Minibinder variants against an actinomycete acetyltransferase

The target is an acetyltransferase from Actinomycetes.

Target sequence: MATLVLAGKIPIHAVRVVMLRWWGATIHDTVTISHGFEVRRATGLRIGPRSSIGNGAILDARGGLTLGSDVNLSTSVHIWTGQHDWRSPDFAYESAPVSIGDRAWISARATILPGTTIGEGAVVAAGAVVSGDVAPFTLVGGVPAKKLGDRPRNLTYRLPDRRLKPWWW

Starting binder: SSAREDFLNLLRGMSPEEFAAVMIELLNEIPGVGDREELIEVMEEHPEKFKEIVLELIEAAGKPNPDSPFMAYLGELIEEAVAAIKQ

Here is the predicted structure of the unmutated complex.
Amino acid sequence: MATLVLAGKIPIHAVRVVMLRWWGATIHDTVTISHGFEVRRATGLRIGPRSSIGNGAILDARGGLTLGSDVNLSTSVHIWTGQHDWRSPDFAYESAPVSIGDRAWISARATILPGTTIGEGAVVAAGAVVSGDVAPFTLVGGVPAKKLGDRPRNLTYRLPDRRLKPWWW
Amino acid sequence: SSAREDFLNLLRGMSPEEFAAVMIELLNEIPGVGDREELIEVMEEHPEKFKEIVLELIEAAGKPNPDSPFMAYLGELIEEAVAAIKQ
């Protein structure tokens, strides 16, 4: 039976999470992390309850990266907290924290730049590049990202609890 | 650390076949490794020795600095263990 074969598989998600914690990340037990992701300086990474990290994510925590509860990062979302100062004559390295509020939804292939605050319930449209703060319950999109609309403020959902999912994926 | 021991205990608790299967699945997520088909073949053919060597490498070296990508660390472990088996 297919379920017997699947039940014999190693919990690959648990390996990802435990290894990230060994690297110094703070990850709530209910978080889902998909395959193909990259983390830089995991000691700066904090991920709150039920948040979901899509496949191929880049989580640069060199300047500090905090995700709230029920945050959705879709496929190939890239978050940068470190960069070089383009105005610096000596190419000075700099970093600035990124925070993403509860129930924010970051759509596929979006890029978040250093020092950005994404407000609670905000939505970043697919492929957007965000370099400024996004107000709560606001949809932004484009390159550079600009406000496109408002999201309903009465969000009632929770993302799935990872502990209730099959562990083989 | 407690997190290090959690990681080692998870790995130690796997059968050699389970350990190899997990590392093969993770290998698909690791860029820049050498001949993937060869790595997989050695892991499947020598799961007991592969598990033994990888655990020894982790226990002896510890983790690299926190700025390095941890998936690259896994790739280096797999390549080093396979190379040792082939000697």
């Amino acid at each position: 039976m297919a379920t017997l074969v699947l039940a014999g598989k190693i919990p690959i998600h648990a390996v990802r999470v435990v290894m990230l914690r060994w690297w110094g990340a703070t990850i709530h037990d209910t978080v889902t992390i998909s395959h193909g992701f990259e983390v830089r300086r995991a000691t700066g990474l904090r991920i709150g309850p039920r948040s979901s990290i899509g496949n191929g994510a880049i989580l640069d925590a060199r300047g500090g990266l905090t995700l709230g509860s029920d945050v959705n990062l879709s496929t190939s979302v890239h978050i940068w907290t470190g960069q070089h100062d383009w105005r610096s004559p000596d190419f000075a390295y700099e970093s600035a924290p990124v925070s993403i509020g509860d129930r924010a939804w970051i759509s596929a292939r979006a890029t978040i730049l250093p020092g950005t605050t994404i407000g609670e319930g905000a939505v970043v449209a697919a492929g957007a590049v965000v370099s400024g703060d996004v107000a709560p319950f606001t949809l932004v999109g484009g390159v550079p990202a600009k406000k496109l609309g408002d999201r309903p403020r009465n969000l009632t959902y929770r993302l799935p609890d990872r502990r209730l999912k099959p562990w083989w994926w | 650390s407690s997190a290090r021991e959690d990681f080692l205990n998870l790995l130690r608790g796997m059968s050699p076949e389970e350990f190899a299967a997990v590392m093969i699945e993770l290998l698909n997520e690791i860029p820049g490794v050498g001949d993937r088909e060869e790595l997989i073949e050695v892991m499947e053919e020598h799961p007991e020795k592969f598990k033994e060597i990888v655990l020894e490498l982790i226990e002896a070296a510890g983790k690299p600095n926190p700025d390095s990508p941890f998936m690259a660390y896994l790739g280096e472990l797999i390549e080093e263990a396979v190379a040792a088996i082939k000697q």

All structures and binding outcomes here are predicted by computation; none is measured.

1. Swapping the binder's phenylalanine 7 to serine is predicted to diminish binding. In the starting design, Phe7 extends from helix 1 to the target's Val18, Met19 and Trp22; with serine, the binder cannot be placed reliably. A small polar side chain probably cannot cover this hydrophobic patch. The starting design remains the baseline.

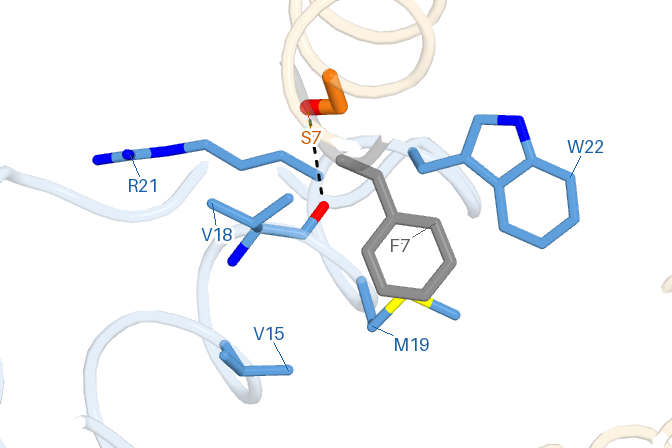
Phenylalanine 7 to serine, with the old side chain gray, the new one orange and target residues, including Val18, Met19 and Trp22, blue. Dashes in these pictures mark polar contacts in a single prediction; a bond that most other predictions lack is treated as absent in the text.

2. With lysine 63 to glutamate, in a binder loop, predicted binding is stronger. Lys63 has no consistent partner, and Glu63 only grazes target Trp22. Nearby, binder Ala61 now meets that tryptophan and binder Ser68 adds a hydrogen bond to target Trp23, so the benefit may come from how the loop settles. This design becomes the baseline.

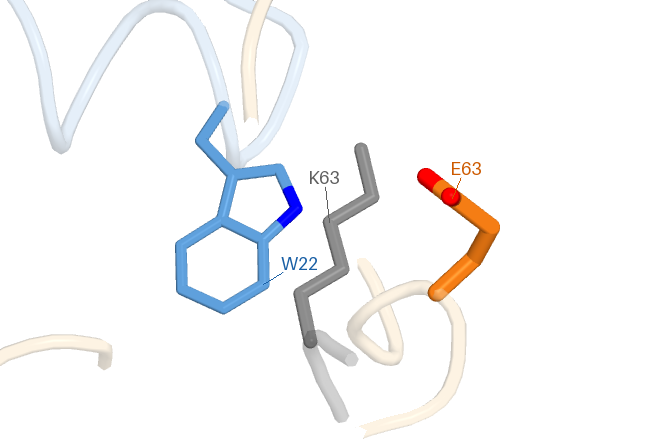
Lysine 63 to glutamate near target Trp22, with the old binder laid onto the new pose.

3. Changing arginine 4 to lysine, in helix 1, is predicted to boost binding. Both positively charged side chains lie against target Trp22, and binder Ser68 loses its added hydrogen bond. These contacts do not explain the gain. Lys4 is carried forward.

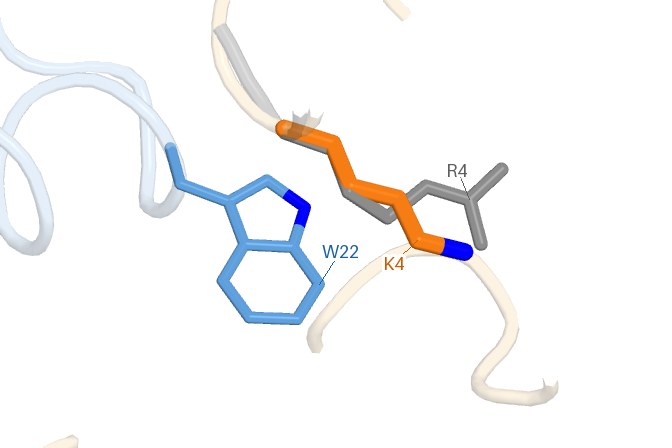
Arginine 4 to lysine beside target Trp22.

4. Alanine 3 to proline, near the start of helix 1, gives weaker predicted binding. Either residue touches the target's Arg21 and Trp22, and binder Met14 gains contact with target Ile10, so the contacts offer no clear cause. The baseline stands.

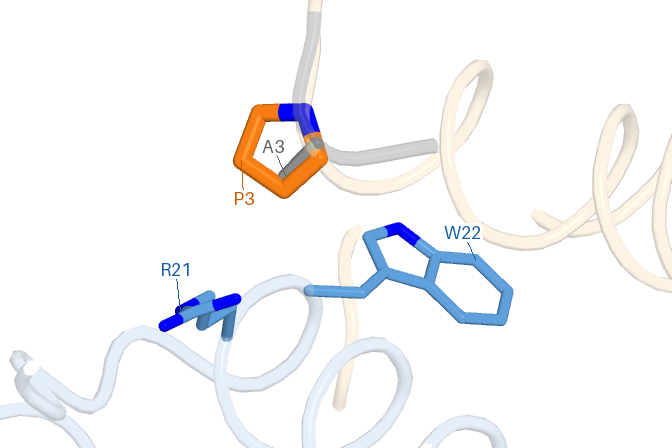
Alanine 3 to proline beside target Arg21 and Trp22.

5. This design combines alanine 3 to proline, asparagine 65 to aspartate and phenylalanine 70 to proline, and predicted binding is stronger. Pro3 keeps alanine's contacts. In the loop, Asp65 only brushes target Trp23, to which Asn65 makes a backbone hydrogen bond. In helix 5, Pro70 retains the target's Met19 and Trp23 but gives up Leu20 and Phe37. Meanwhile, binder Leu26 reaches target Val15, and binder Ser68 regains its hydrogen bond to Trp23. Proline may steady the backbone where the loop meets helix 5, but no single swap can be credited. All three enter the baseline.

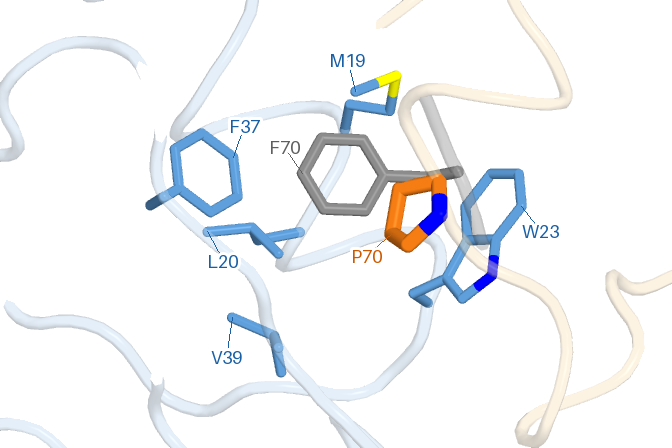
Phenylalanine 70 to proline among target Met19, Leu20, Trp23 and Phe37.

6. Predicted binding is about the same after swapping methionine 14 to tyrosine, in the loop following helix 1. Met14 touches target Pro11; tyrosine keeps that contact, hydrogen-bonds to the Pro11 backbone and also reaches the target's Ile10 and Val15. The wider footprint brings no clear gain, and the baseline keeps Met14.

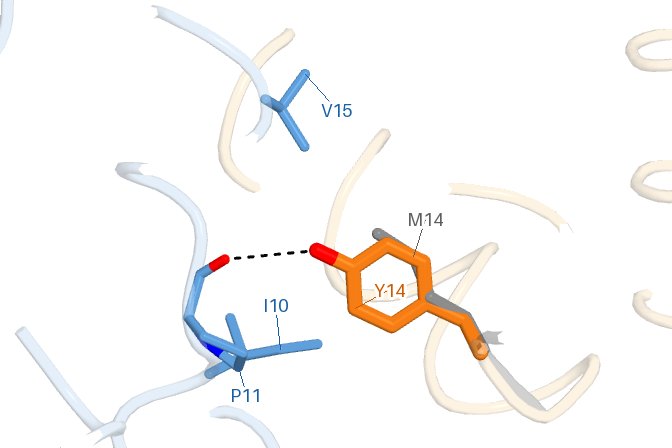
Methionine 14 to tyrosine near target Ile10, Pro11 and Val15.

7. Together, valine 22 to phenylalanine, glutamate 29 to tyrosine and leucine 74 to arginine are predicted to diminish binding sharply. In the baseline's helix 2, Val22 meets target Ile12, while Glu29 forms a salt bridge with target Arg16, rests against His35 and hydrogen-bonds to the Gly36 backbone. Leu74, in helix 5, covers target Met19. The variant has no dependable bound arrangement. Crowding, a lost salt bridge and a charge on a hydrophobic surface could each contribute. None of the swaps is kept.

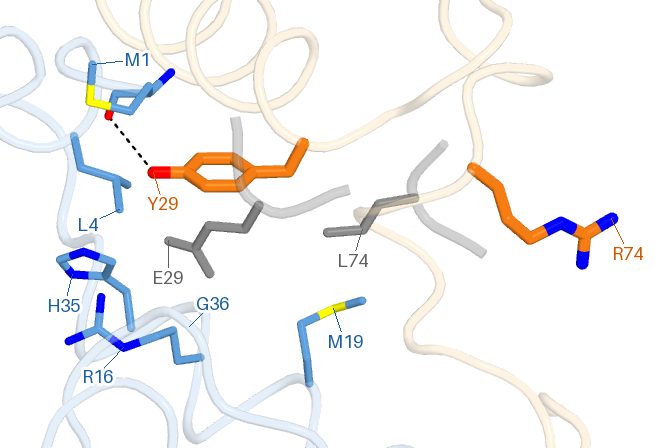
Glutamate 29 to tyrosine and leucine 74 to arginine, with target Arg16, Met19, His35 and Gly36.

8. Predicted binding is weaker with alanine 21 to methionine, glutamate 29 to tyrosine and aspartate 65 to proline. Met21 gives helix 2 a new contact with target Ile10, and Pro65, like aspartate, only skims target Trp23. Tyr29 still touches target His35 but loses both the Arg16 salt bridge and the Gly36 hydrogen bond. That loss is a plausible cause, though it is not tested alone. The baseline is unchanged.

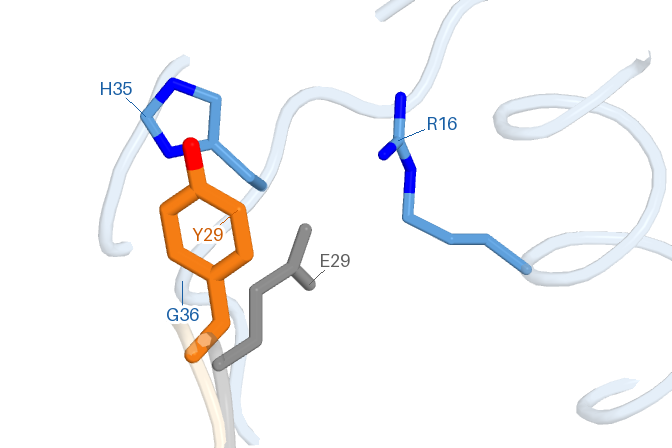
Glutamate 29 to tyrosine beside target Arg16, His35 and Gly36.

9. Leucine 10 to isoleucine, in helix 1, is predicted to diminish binding. The side chain keeps target Ala14 but trades target Val15 for Val18. The two amino acids are the same size, which suggests that shape matters here. Leu10 stays.

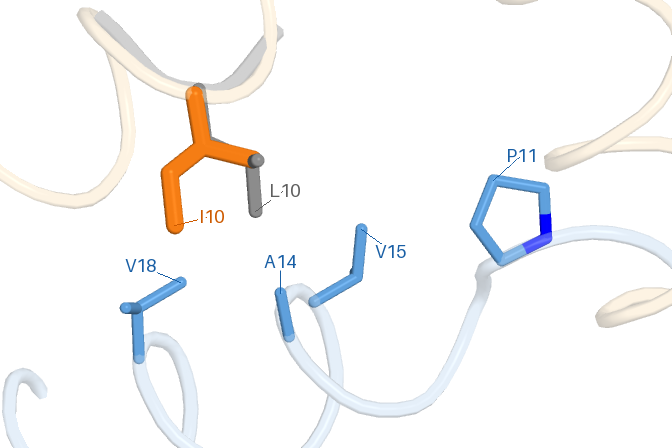
Leucine 10 to isoleucine near target Ala14, Val15 and Val18.

10. Swapping lysine 4 to leucine, leucine 11 to proline and leucine 26 to valine makes predicted binding far weaker. In the baseline, Lys4 meets target Trp22, Leu11 grazes target Val15, and Leu26 sits against the target's Ile12 and Val15. No trustworthy complex emerges for the variant. Proline well inside helix 1 may break its backbone hydrogen bonding, although the other swaps could share the blame. The design is set aside.

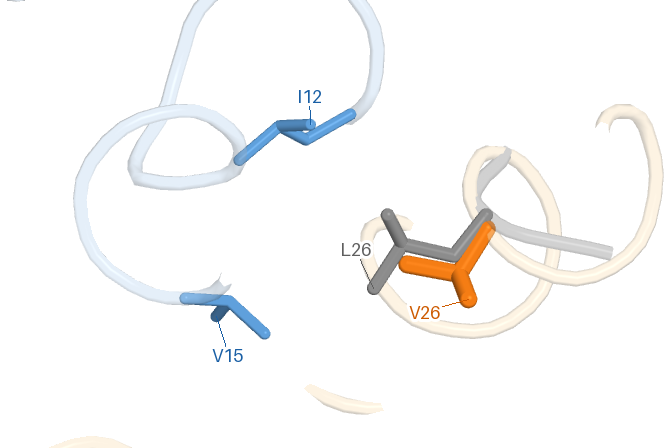
Leucine 26 to valine near target Ile12 and Val15, with the variant laid onto the earlier design's pose.

11. With lysine 4 to isoleucine, leucine 10 to valine and proline 66 to tryptophan, predicted binding is much weaker. The baseline's Lys4 contacts target Trp22, its Leu10 contacts Ala14 and Val15, and its Pro66 lightly touches the target's Trp23, Arg41, Ala42 and Thr43. The variant's placement is too uncertain to assign contacts. Two beta-branched residues may strain helix 1, or tryptophan may disrupt the loop. The baseline holds.

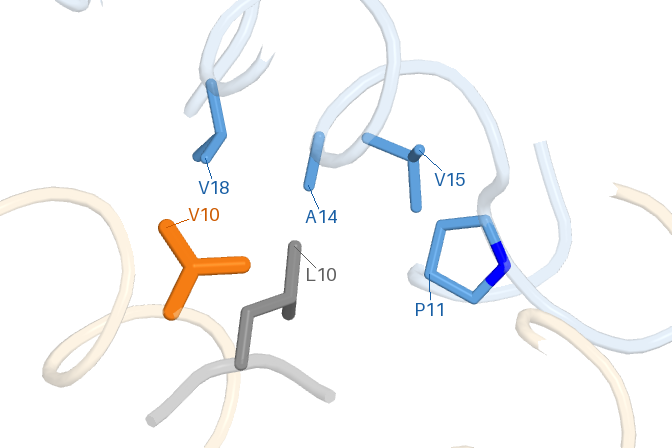
Leucine 10 to valine near target Pro11, Ala14, Val15 and Val18.

12. Glutamate 63 to arginine leaves predicted binding essentially unchanged. The loop loses Glu63's faint contact with target Trp22, while binder Ala61 gains one with the same residue. Charge at position 63 seems to matter little in this background, and Glu63 remains.

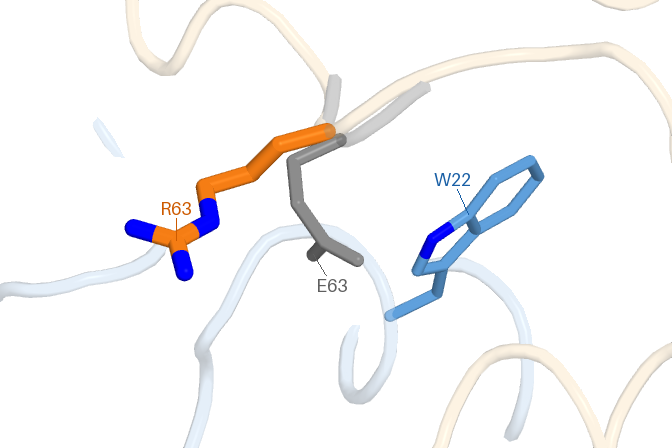
Glutamate 63 to arginine near target Trp22.

13. In helix 5, tyrosine 73 to isoleucine is predicted to diminish binding greatly. Tyr73 spans the target's Trp22 and Trp23, whereas isoleucine reaches only Trp23. A new contact between binder Met71 and target Met19 does not make up the difference. A broad aromatic ring probably suits the paired tryptophans better than a short branched chain. The baseline keeps Tyr73.

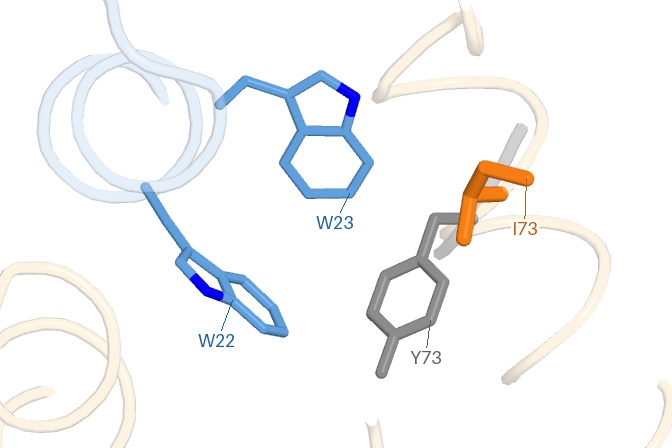
Tyrosine 73 to isoleucine beside target Trp22 and Trp23.

14. Combining leucine 10 to valine, methionine 14 to tyrosine and glutamate 63 to lysine is predicted to boost binding. Val10 keeps target Val15 and exchanges Ala14 for Val18. Tyr14 leaves methionine's partner, target Pro11, to lie against the target's Ile10 and Val15 and hydrogen-bond to the Ile10 backbone. Lys63 makes no lasting contact. Elsewhere, the binder's Leu11, Val22 and Ala61 engage the target's Val15, Trp167 and Trp22, respectively, while binder Leu26 loses Val15. Tyr14 alone makes little difference, so the smaller Val10 may let it sit more favorably, though that pairing is not isolated. All three swaps are carried forward.

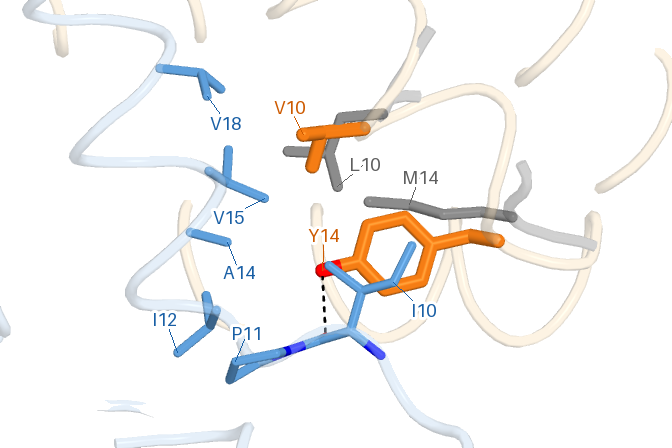
Leucine 10 to valine and methionine 14 to tyrosine, with target Ile10, Pro11, Val15 and Val18.

15. After swapping tyrosine 73 to phenylalanine, predicted binding is about level with the baseline. The ring still spans target Trp22 and Trp23, although binder Val22 loses target Trp167. Taken with the isoleucine result, this suggests that the ring matters more than its hydroxyl. Tyr73 is retained.

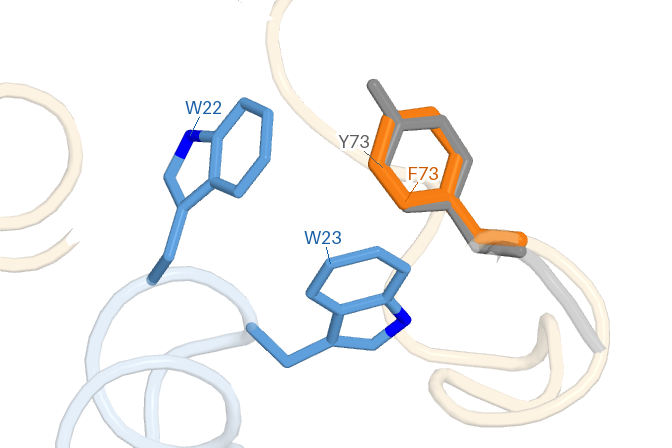
Tyrosine 73 to phenylalanine beside target Trp22 and Trp23.

16. A design with leucine 11 to tyrosine, isoleucine 58 to leucine and tyrosine 73 to phenylalanine has far weaker predicted binding. Each position keeps its target partners: Val15 for Tyr11, Trp22 for Leu58 in helix 4, and both tryptophans for Phe73. However, binder Val10 loses target Val15, Tyr14 loses its hydrogen bond to target Ile10, and binder Val22 trades target Trp167 for Ile10. Since Phe73 alone is tolerated, the likelier causes are added bulk at position 11 or altered shape at 58. The swaps are dropped.

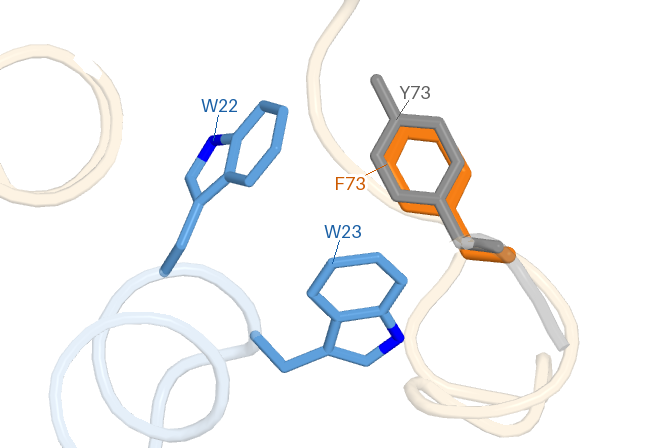
Tyrosine 73 to phenylalanine, one of this design's swaps, with target Trp22 and Trp23.

Design 14 is the best overall, with far stronger predicted binding than the start. It carries Pro3, Lys4, Val10, Tyr14, Asp65 and Pro70, while position 63 is back to its original lysine.

Final binder: SSPKEDFLNVLRGYSPEEFAAVMIELLNEIPGVGDREELIEVMEEHPEKFKEIVLELIEAAGKPDPDSPPMAYLGELIEEAVAAIKQ

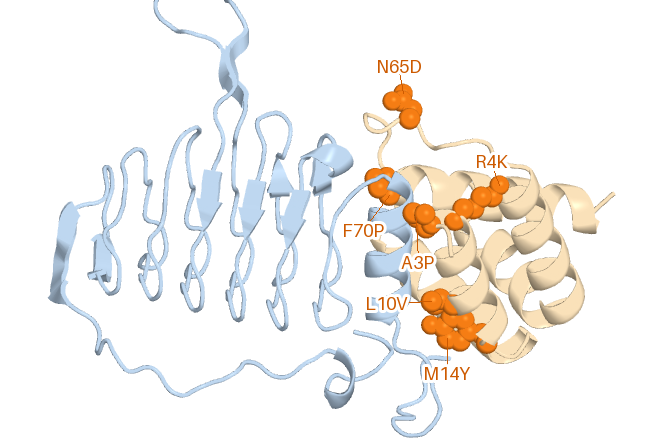
The whole final complex, with the target pale blue, the binder pale orange and side chains that differ from the start as orange spheres.

The predictions favor a binder that covers the target's hydrophobic helical face, from Ile12 to Trp23. Aromatic rings suit binder position 7, against Val18, Met19 and Trp22, and position 73, where tyrosine or phenylalanine spans both tryptophans. The binder's Leu11, Val22, Leu26, Ile58 and Leu74 supply aliphatic contacts around them, and lysine is preferred to arginine at position 4. Val10 with Tyr14, and Pro3 with Asp65 and Pro70, are supported only within the combinations tried.

Among polar contacts, the favored design pairs the binder's acidic Glu18, Glu29 and Asp67 with the target's Lys9, Arg16 and Arg41, respectively, though only Glu29 is ever varied, and never alone. The predictions argue against serine at binder position 7 and isoleucine at 10 or 73. On the less certain evidence of combined swaps, they also disfavor losing the acid at 29, placing a charge at 74, and putting proline or a bulky ring at 11.